Nanobody design against bacterial acylphosphatase

A tyrosine, set beside a histidine on a helix, was the landmark of this site on bacterial acylphosphatase. The surrounding surface included strand residues and the start of the chain.

Target sequence: MQIKDNEGGQGGLLKALHIKVAGRVQGVWFRAGTQKAAQDLDLAGWVRNMPDGAVEIHIQGEKTSVDRLLSWCYHGSCGARVDKVDFNETEVDPLLKGFSIRY

Starting nanobody: QVQLVETGGGLVQAGGSLRLSCAASGNTSLIYSRGWYRQAPGKQRELVAAIVGKTMILYADSVQGRFTISRDNAKNAVYLQMNSLTPEDTAVYFCNAVLLLRGGISTLEFYWGQGTQVTVSS

Predicted starting complex, target first:
């Protein structure tokens, strides 16, 4: 599967998702894995651990790439056990550059 | 709610083949993704293959080119064809379903079968 977007930024189709991932997901590798996946897809945003044990993600960029990151959250993480993923569309934050881990 | 039942596990010699089946019952119209995971002794459960939505198929690197996931929507079943098996493929294989609950906040909920043992002898 090609992860680079060949002219896929058609019509300025930018999308942002707020995602909450519940399960056995807090650990060094889930957030780092999310960051790598987002970077490979040229997405901006951030990921952080939540006090309730979940992981919170803001992801934004080209629509197809955003949807692929969401798929990664429930299938792609080695070592995690994902039980539930909540998500909704949200506003693109024009000040975000790159994808970071927040604490 | 869905219930998942795996069949087709067993003992096979290295180089051999097996086909796993997973039947789903319950609220199957809500299923967004079907997949197979495995867990070897002393290791964490890992993704093997998944069908996501209508057209996306994912494979773990370790099984790419050897395993094929497919589905039969009329039977609410998914299959895992496993070829060129090696002892490293020995594990309990779990069927998975992910249900999509659409709303103001959408939710993906995970359901698991009880697992079927695959043992590959040298």
């Amino acid at each position: 599967m090609q992860i680079k977007d060949n002219e896929g930024g058609q019509g300025g189709l930018l999308k942002a998702l707020h995602i909450k991932v519940a399960g056995r997901v807090q650990g060094v590798w889930f957030r780092a894995g999310t960051q790598k996946a987002a970077q490979d897809l040229d997405l901006a945003g951030w990921v952080r651990n939540m006090p309730d044990g979940a992981v919170e993600i803001h992801i934004q960029g080209e629509k197809t790439s955003v949807d692929r990151l969401l798929s990664w959250c429930y299938h792609g993480s080695c070592g995690a056990r994902v039980d539930k993923v909540d998500f909704n569309e949200t506003e693109v934050d024009p000040l975000l550059k790159g994808f970071s881990i927040r604490y | 709610q869905v219930q998942l039942v795996e069949t087709g596990g067993g003992l096979v010699q290295a180089g051999g083949s097996l086909r796993l089946s997973c039947a789903a019952s319950g609220n199957t119209s809500l299923i967004y993704s079907r997949g197979w995971y495995r867990q070897a002794p002393g290791k964490q459960r890992e993704l093997v293959a998944a069908i996501v939505g209508k057209t996306m198929i994912l494979y773990a690197d370790s099984v790419q080119g050897r395993f094929t996931i497919s589905r039969d929507n009329a039977k609410n079943a998914v299959y895992l064809q496993m070829n060129s098996l090696t002892p490293e493929d020995t594990a309990v294989y779990f069927c998975n379903a992910v249900l999509l609950l659409r709303g103001g906040i959408s939710t993906l909920e995970f359901y698991w079968g009880q697992g079927t043992q695959v043992t590959v002898s040298s």

All structures and binding changes here came from computational prediction, with nothing measured in a laboratory. Numbering ran sequentially along each chain rather than by an antibody scheme. Every substitution was in the binder, whose three variable loops are called CDR1, CDR2 and CDR3. The starting design had no reliable placement on the target.

1. Phenylalanine 110 to asparagine, in CDR3, gave a predicted gain and became the running best. Asn110 lay against target Tyr74, hydrogen-bonded to it through both backbone and side chain, and also bonded to the backbone of target Val82. The smaller residue probably fitted where a phenyl ring could not.

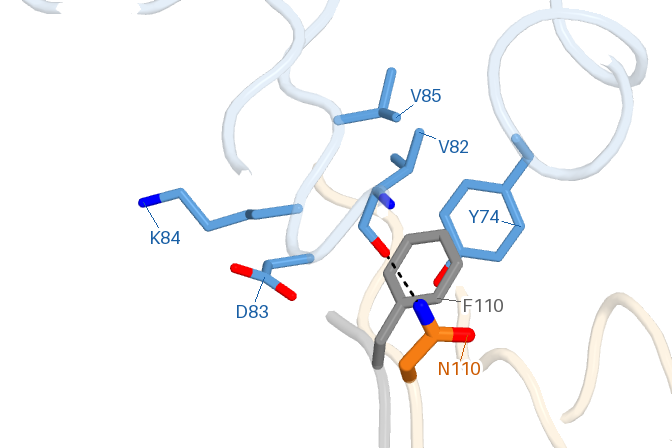
Phenylalanine 110 to asparagine near target Tyr74 and Val82, with the old side chain gray, the new one orange and target residues blue. Dashes in these pictures mark polar contacts in a single prediction; a bond that most other predictions lack is treated as absent in the text.

2. Valine 98 to threonine, in CDR3, was expected to hurt badly. Val98 had rested on target Tyr74, and the variant could not be placed reliably. Threonine has nearly the same shape, so the likely problem was a hydroxyl replacing a methyl in a nonpolar contact.

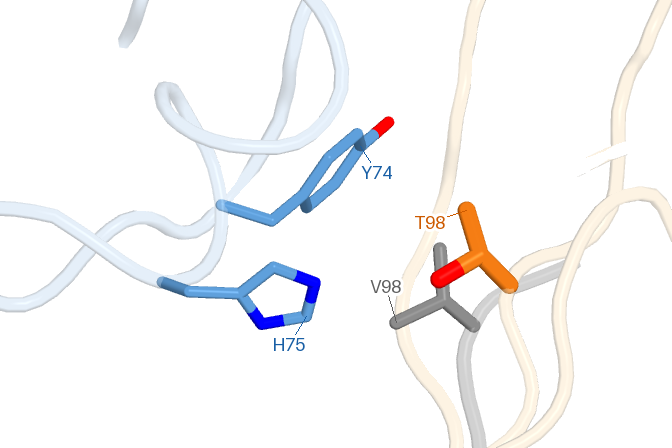
Valine 98 to threonine beside target Tyr74 and His75.

3. Glycine 104 to arginine, serine 106 to proline and asparagine 110 to proline together brought a large predicted loss, leaving no dependable complex. Within CDR3, Gly104 had only grazed target Asn88, Ser106 had paired backbones with target Phe87, and Asn110 had bonded to target Tyr74. Proline lacks an amide hydrogen and could have broken the pairing, but no substitution was isolated.

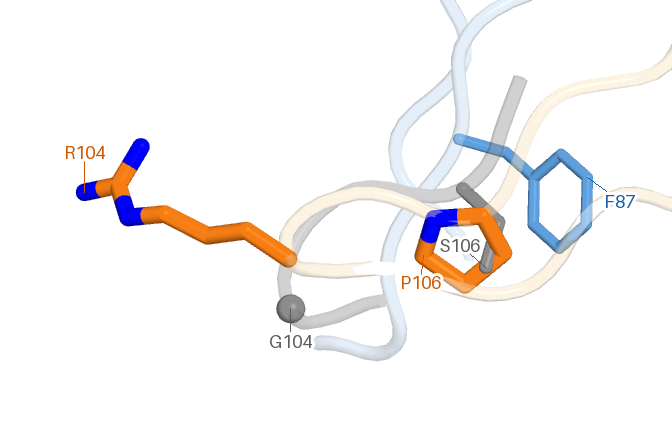
Serine 106 to proline and glycine 104 to arginine near target Phe87.

4. With glycine 104 to valine, threonine 107 to isoleucine and leucine 108 to isoleucine, the nanobody was predicted to bind far more weakly, and its position became uncertain. Thr107 had touched target Lys84 and hydrogen-bonded to Asp86. Leu108 had nestled among target Leu70, Tyr74, Val85 and Phe87, pairing backbones with Val85. Either the lost hydroxyl or added branching near the backbone might have disturbed this stretch.

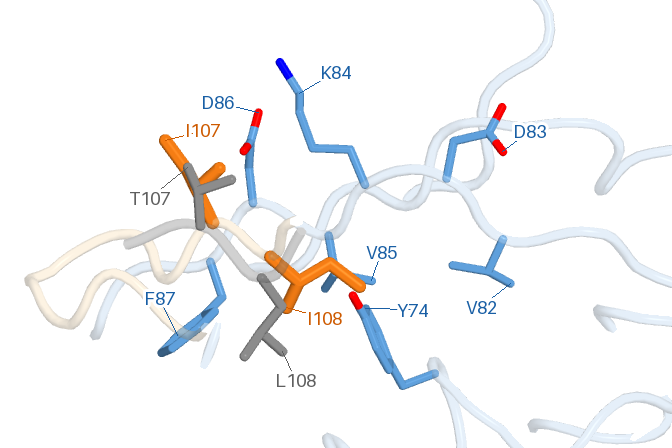
Leucine 108 and threonine 107 to isoleucine, overlaid on the earlier pose near target Tyr74, Val85 and Asp86.

5. Tyrosine 32 to tryptophan, glycine 104 to arginine and serine 106 to asparagine were expected to help, and all were carried forward. In CDR1, Tyr32 had merely brushed target Ser71, whereas the broader tryptophan covered Leu70, Ser71 and Tyr74. Asn106 kept the pairing with target Phe87 and added a hydrogen bond to its backbone, while Arg104 stayed marginal. Binder Tyr37 and Met56 also gained contacts with target His75 and Ser71, respectively. Credit could not be divided among the substitutions.

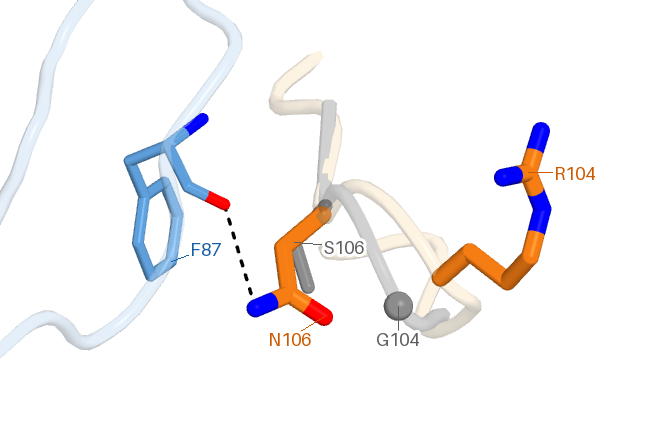
Serine 106 to asparagine and glycine 104 to arginine near target Phe87.

6. Asparagine 106 to threonine produced a large predicted loss. Asn106 had held target Phe87 through packing and hydrogen bonds, but the variant had no convincing placement. A side chain branched so near the backbone may have suited that pairing poorly.

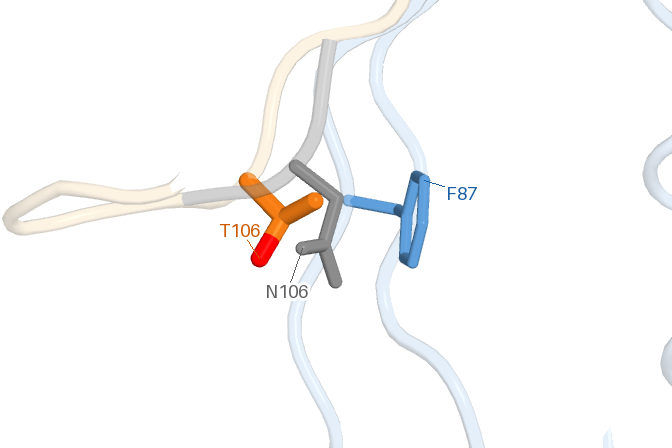
Asparagine 106 to threonine beside target Phe87.

7. Leucine 58 to glycine, in CDR2, was expected to hurt. Leucine had lain against target His75, while glycine only skimmed Met1, Gln2 and Ile3. Binder Met56 also lost target Ser71. New contacts from binder Leu47 to target Met1, and from binder Thr55 to target Asp5 and Glu7, apparently did not repay the lost helix packing.

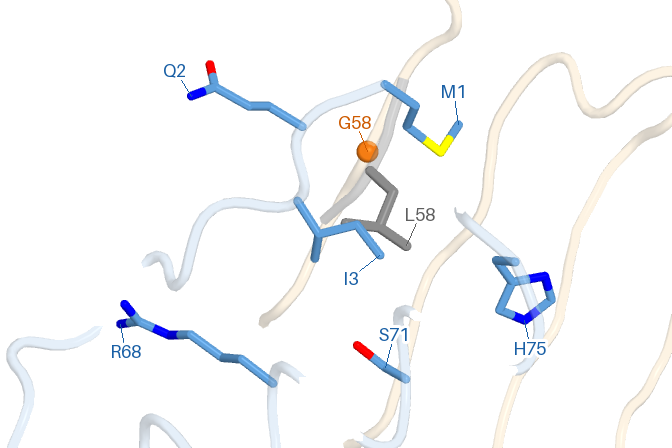
Leucine 58 to glycine near target Met1, Ile3 and His75.

8. Asparagine 96 to serine with asparagine 106 to aspartate, both in CDR3, gave a large predicted loss and no trustworthy complex. Asn96 had scarcely reached target His75. At 106, aspartate could not donate asparagine's side-chain hydrogen bond to the backbone of target Phe87, although either substitution might have contributed.

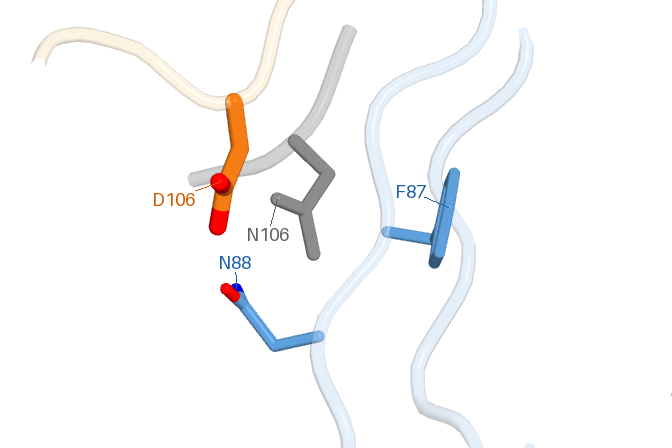
Asparagine 106 to aspartate, overlaid on the earlier pose near target Phe87 and Asn88.

9. After threonine 107 to histidine, binding was predicted to be much weaker, with no settled arrangement. The bulkier ring probably could not reproduce threonine's fit against target Lys84 and its hydrogen bond to Asp86.

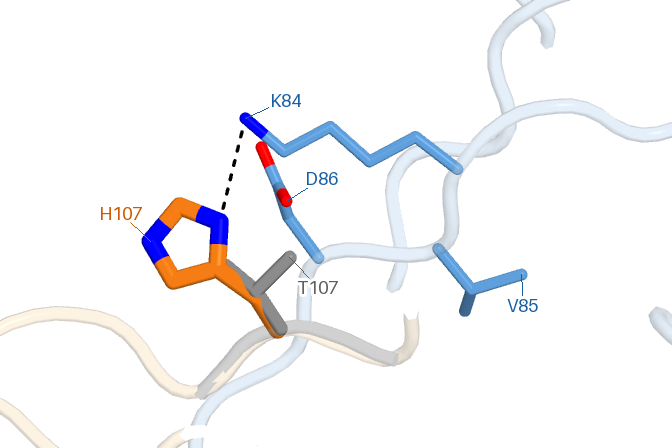
Threonine 107 to histidine beside target Lys84 and Asp86.

10. Serine 33 to leucine, valine 52 to isoleucine and leucine 58 to isoleucine were expected to hurt greatly. These CDR1 and CDR2 positions had all faced the target helix: Ser33 bonded to its His75, Val52 met its Ser71, and Leu58 leaned on its His75. The variant lacked a reliable placement, suggesting little tolerance for reshaping somewhere in this patch.

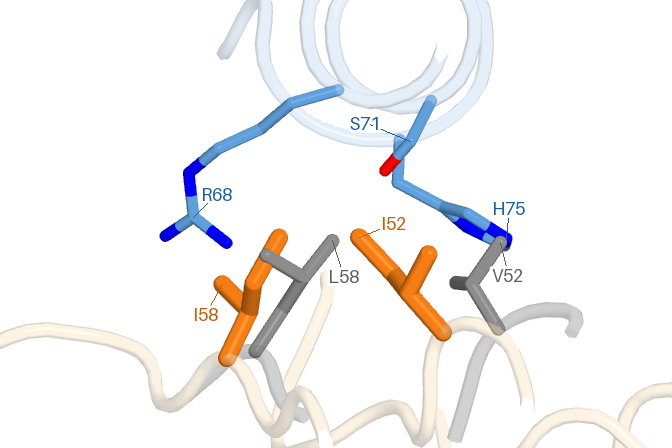
Valine 52 and leucine 58 to isoleucine, overlaid on the earlier pose near target Ser71 and His75.

11. Asparagine 110 to proline gave a large predicted gain and entered the running best. Proline still lay against target Tyr74 but gave up the hydrogen bonds, so contacts alone did not explain the result. Its ring may have stiffened CDR3 in a favorable shape. With Arg104 and Pro110 both now accepted, proline at 106 became the likeliest cause of the loss in trial 3.

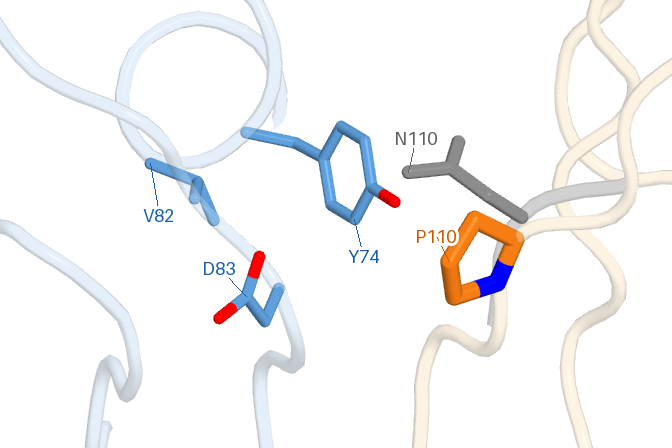
Asparagine 110 to proline near target Tyr74, Val82 and Asp83.

12. Alanine 50 to tyrosine, in CDR2, brought a large predicted loss. Tyrosine kept alanine's contact with target His75 and added a hydrogen bond to Ser71. However, binder Trp32 lost target Tyr74, and binder Tyr37 and Leu58 lost target His75. The big ring seemed to gain its bond by displacing its neighbors.

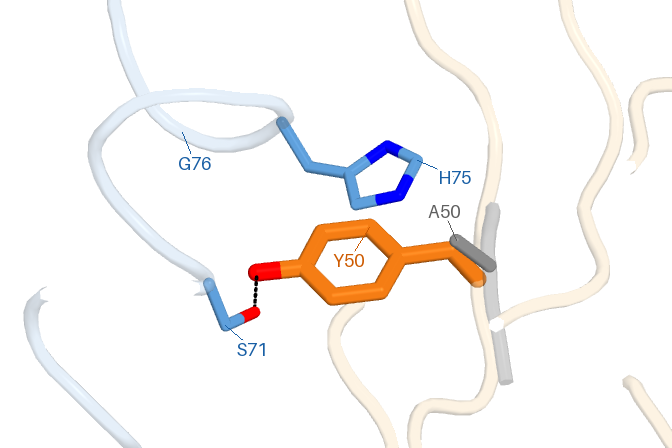
Alanine 50 to tyrosine beside target Ser71 and His75.

13. Serine 33 to asparagine, arginine 104 to glutamate and leucine 108 to alanine were predicted to weaken binding sharply, and no clear complex emerged. Alanine removed most of the side chain that had bridged the target's helix and strand, a plausible cause. Disturbing Ser33's bond to target His75, or reversing the charge near target Asn88, could also have mattered.

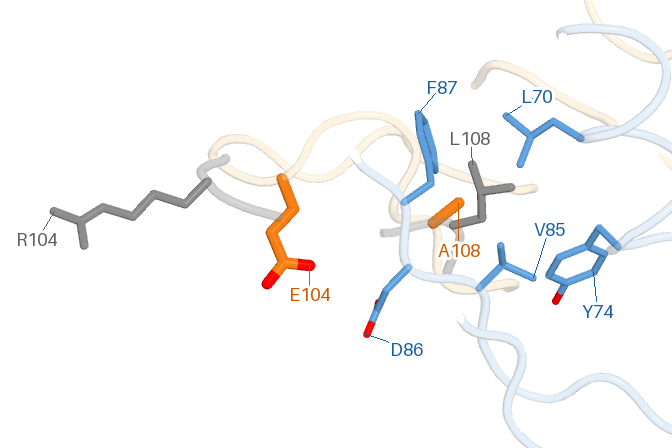
Leucine 108 to alanine and arginine 104 to glutamate, overlaid on the earlier pose near target Leu70, Tyr74 and Phe87.

14. Serine 33 to leucine alone was expected to hurt severely, leaving the binder's position unresolved. Leucine added bulk and removed the hydroxyl that could bond to target His75. This substitution might therefore have sufficed for the loss in trial 10.

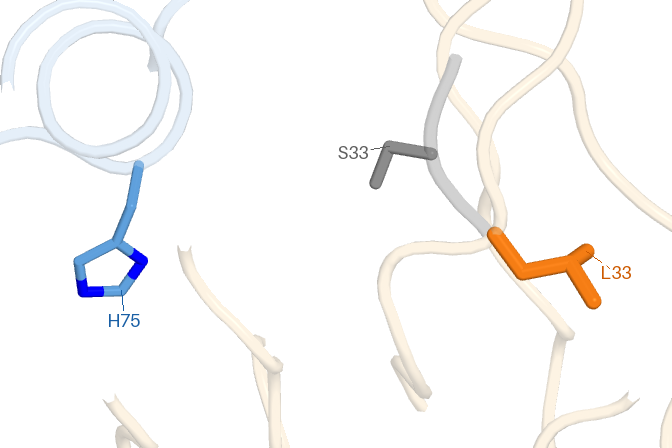
Serine 33 to leucine beside target His75.

15. Arginine 104 to proline, asparagine 106 to arginine and proline 110 to phenylalanine caused a large predicted loss, with no credible placement. Arg104 had hardly met the target, whereas Asn106 and Pro110 had engaged its Phe87 and Tyr74, making those two substitutions the stronger suspects.

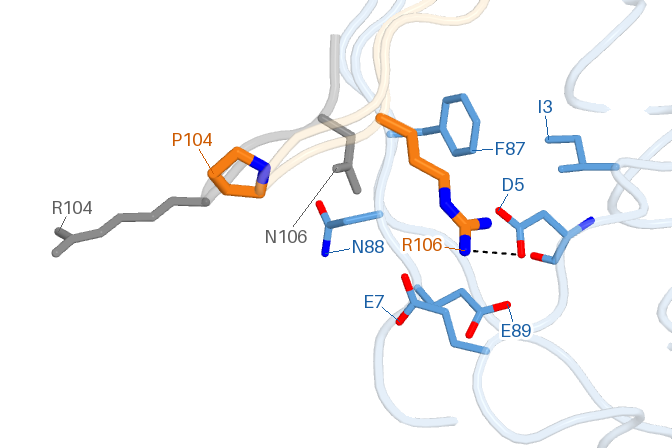
Asparagine 106 to arginine and arginine 104 to proline near target Phe87, Asn88 and Glu89.

16. With tyrosine 59 to phenylalanine and glutamate 109 to leucine, the design was predicted to bind more tightly and became the running best. In CDR2, Tyr59 had only grazed target Met1, but Phe59 paired backbones with target Gln2 and rested on Lys4. In CDR3, Glu109 had lacked a steady partner, whereas Leu109 met target Lys84. Both new side chains may have exploited lysine's hydrocarbon stem, though neither was tested alone.

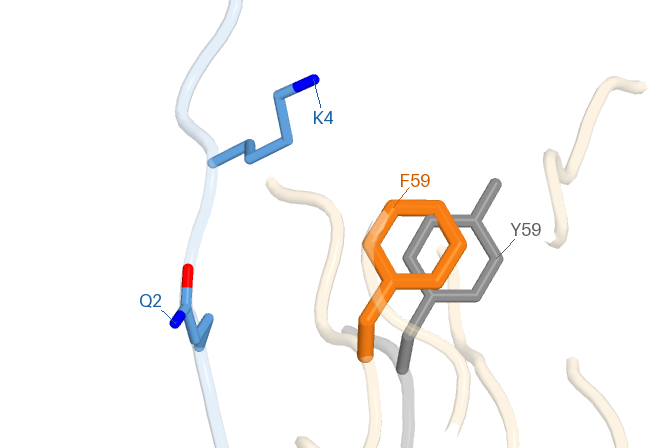
Tyrosine 59 to phenylalanine near target Gln2 and Lys4.

17. Asparagine 106 to arginine with proline 110 to phenylalanine was expected to hurt greatly. Asn106 had bonded to target Phe87, and Pro110 had touched target Tyr74 and Asp83. Reliable placement vanished even with Arg104 retained, suggesting excess bulk at one or both positions.

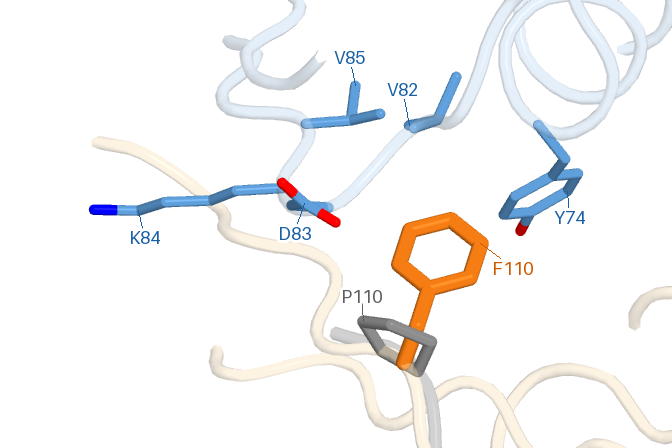
Proline 110 to phenylalanine near target Tyr74 and Asp83.

18. Asparagine 106 to aspartate gave a predicted loss. Packing and backbone pairing with target Phe87 survived, but the side-chain hydrogen bond disappeared. Because the two side chains are similar in shape, the missing donor or the added charge was probably responsible.

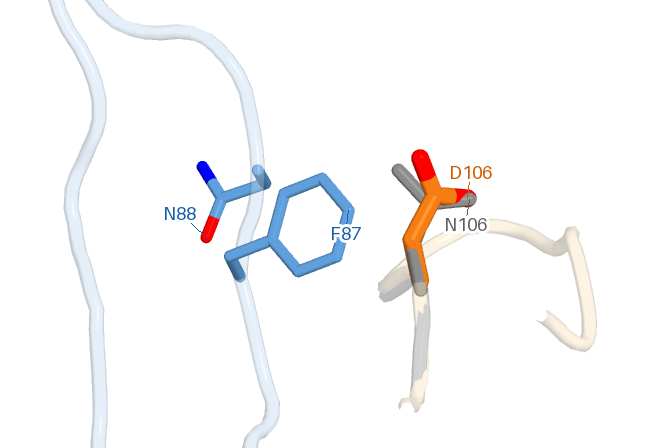
Asparagine 106 to aspartate beside target Phe87 and Asn88.

The overall best came from trial 16 and was predicted to bind far more tightly than the start, with a confidently modelled interface. It differed from the start by Trp32, Phe59, Arg104, Asn106, Leu109 and Pro110.

Final sequence: QVQLVETGGGLVQAGGSLRLSCAASGNTSLIWSRGWYRQAPGKQRELVAAIVGKTMILFADSVQGRFTISRDNAKNAVYLQMNSLTPEDTAVYFCNAVLLLRGRINTLLPYWGQGTQVTVSS

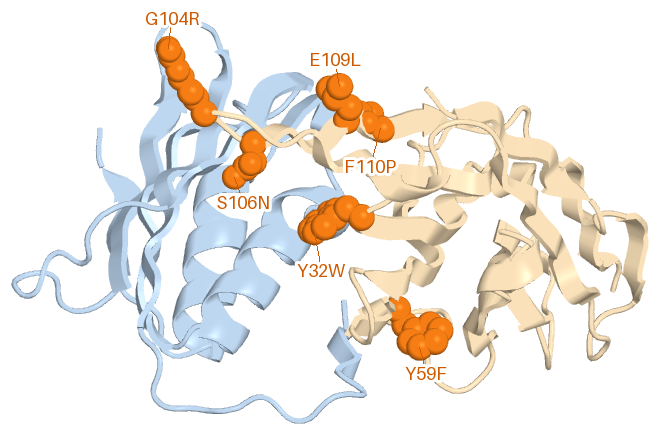
The final complex, with the target pale blue, the binder pale orange and side chains that differ from the start as orange spheres.

The predictions favored a CDR3 that paired backbones with target Val85 and Phe87 while surrounding target Tyr74 with nonpolar side chains. On the binder, that meant valine at 98, leucine at 108 and proline at 110, with asparagine at 106 and threonine at 107 supplying hydrogen bonds. Against the target helix, they favored small residues at binder positions 33 and 50, with a hydroxyl at 33, and leucine at 58. Binder Trp32 on that helix, and Phe59 and Leu109 on target lysines, were favored as parts of combined substitutions.

The predictions disfavored extra bulk at binder positions 33, 50 and 107, a polar group at 98, removal of the side chain at 58, threonine or aspartate at 106, and phenylalanine at 110.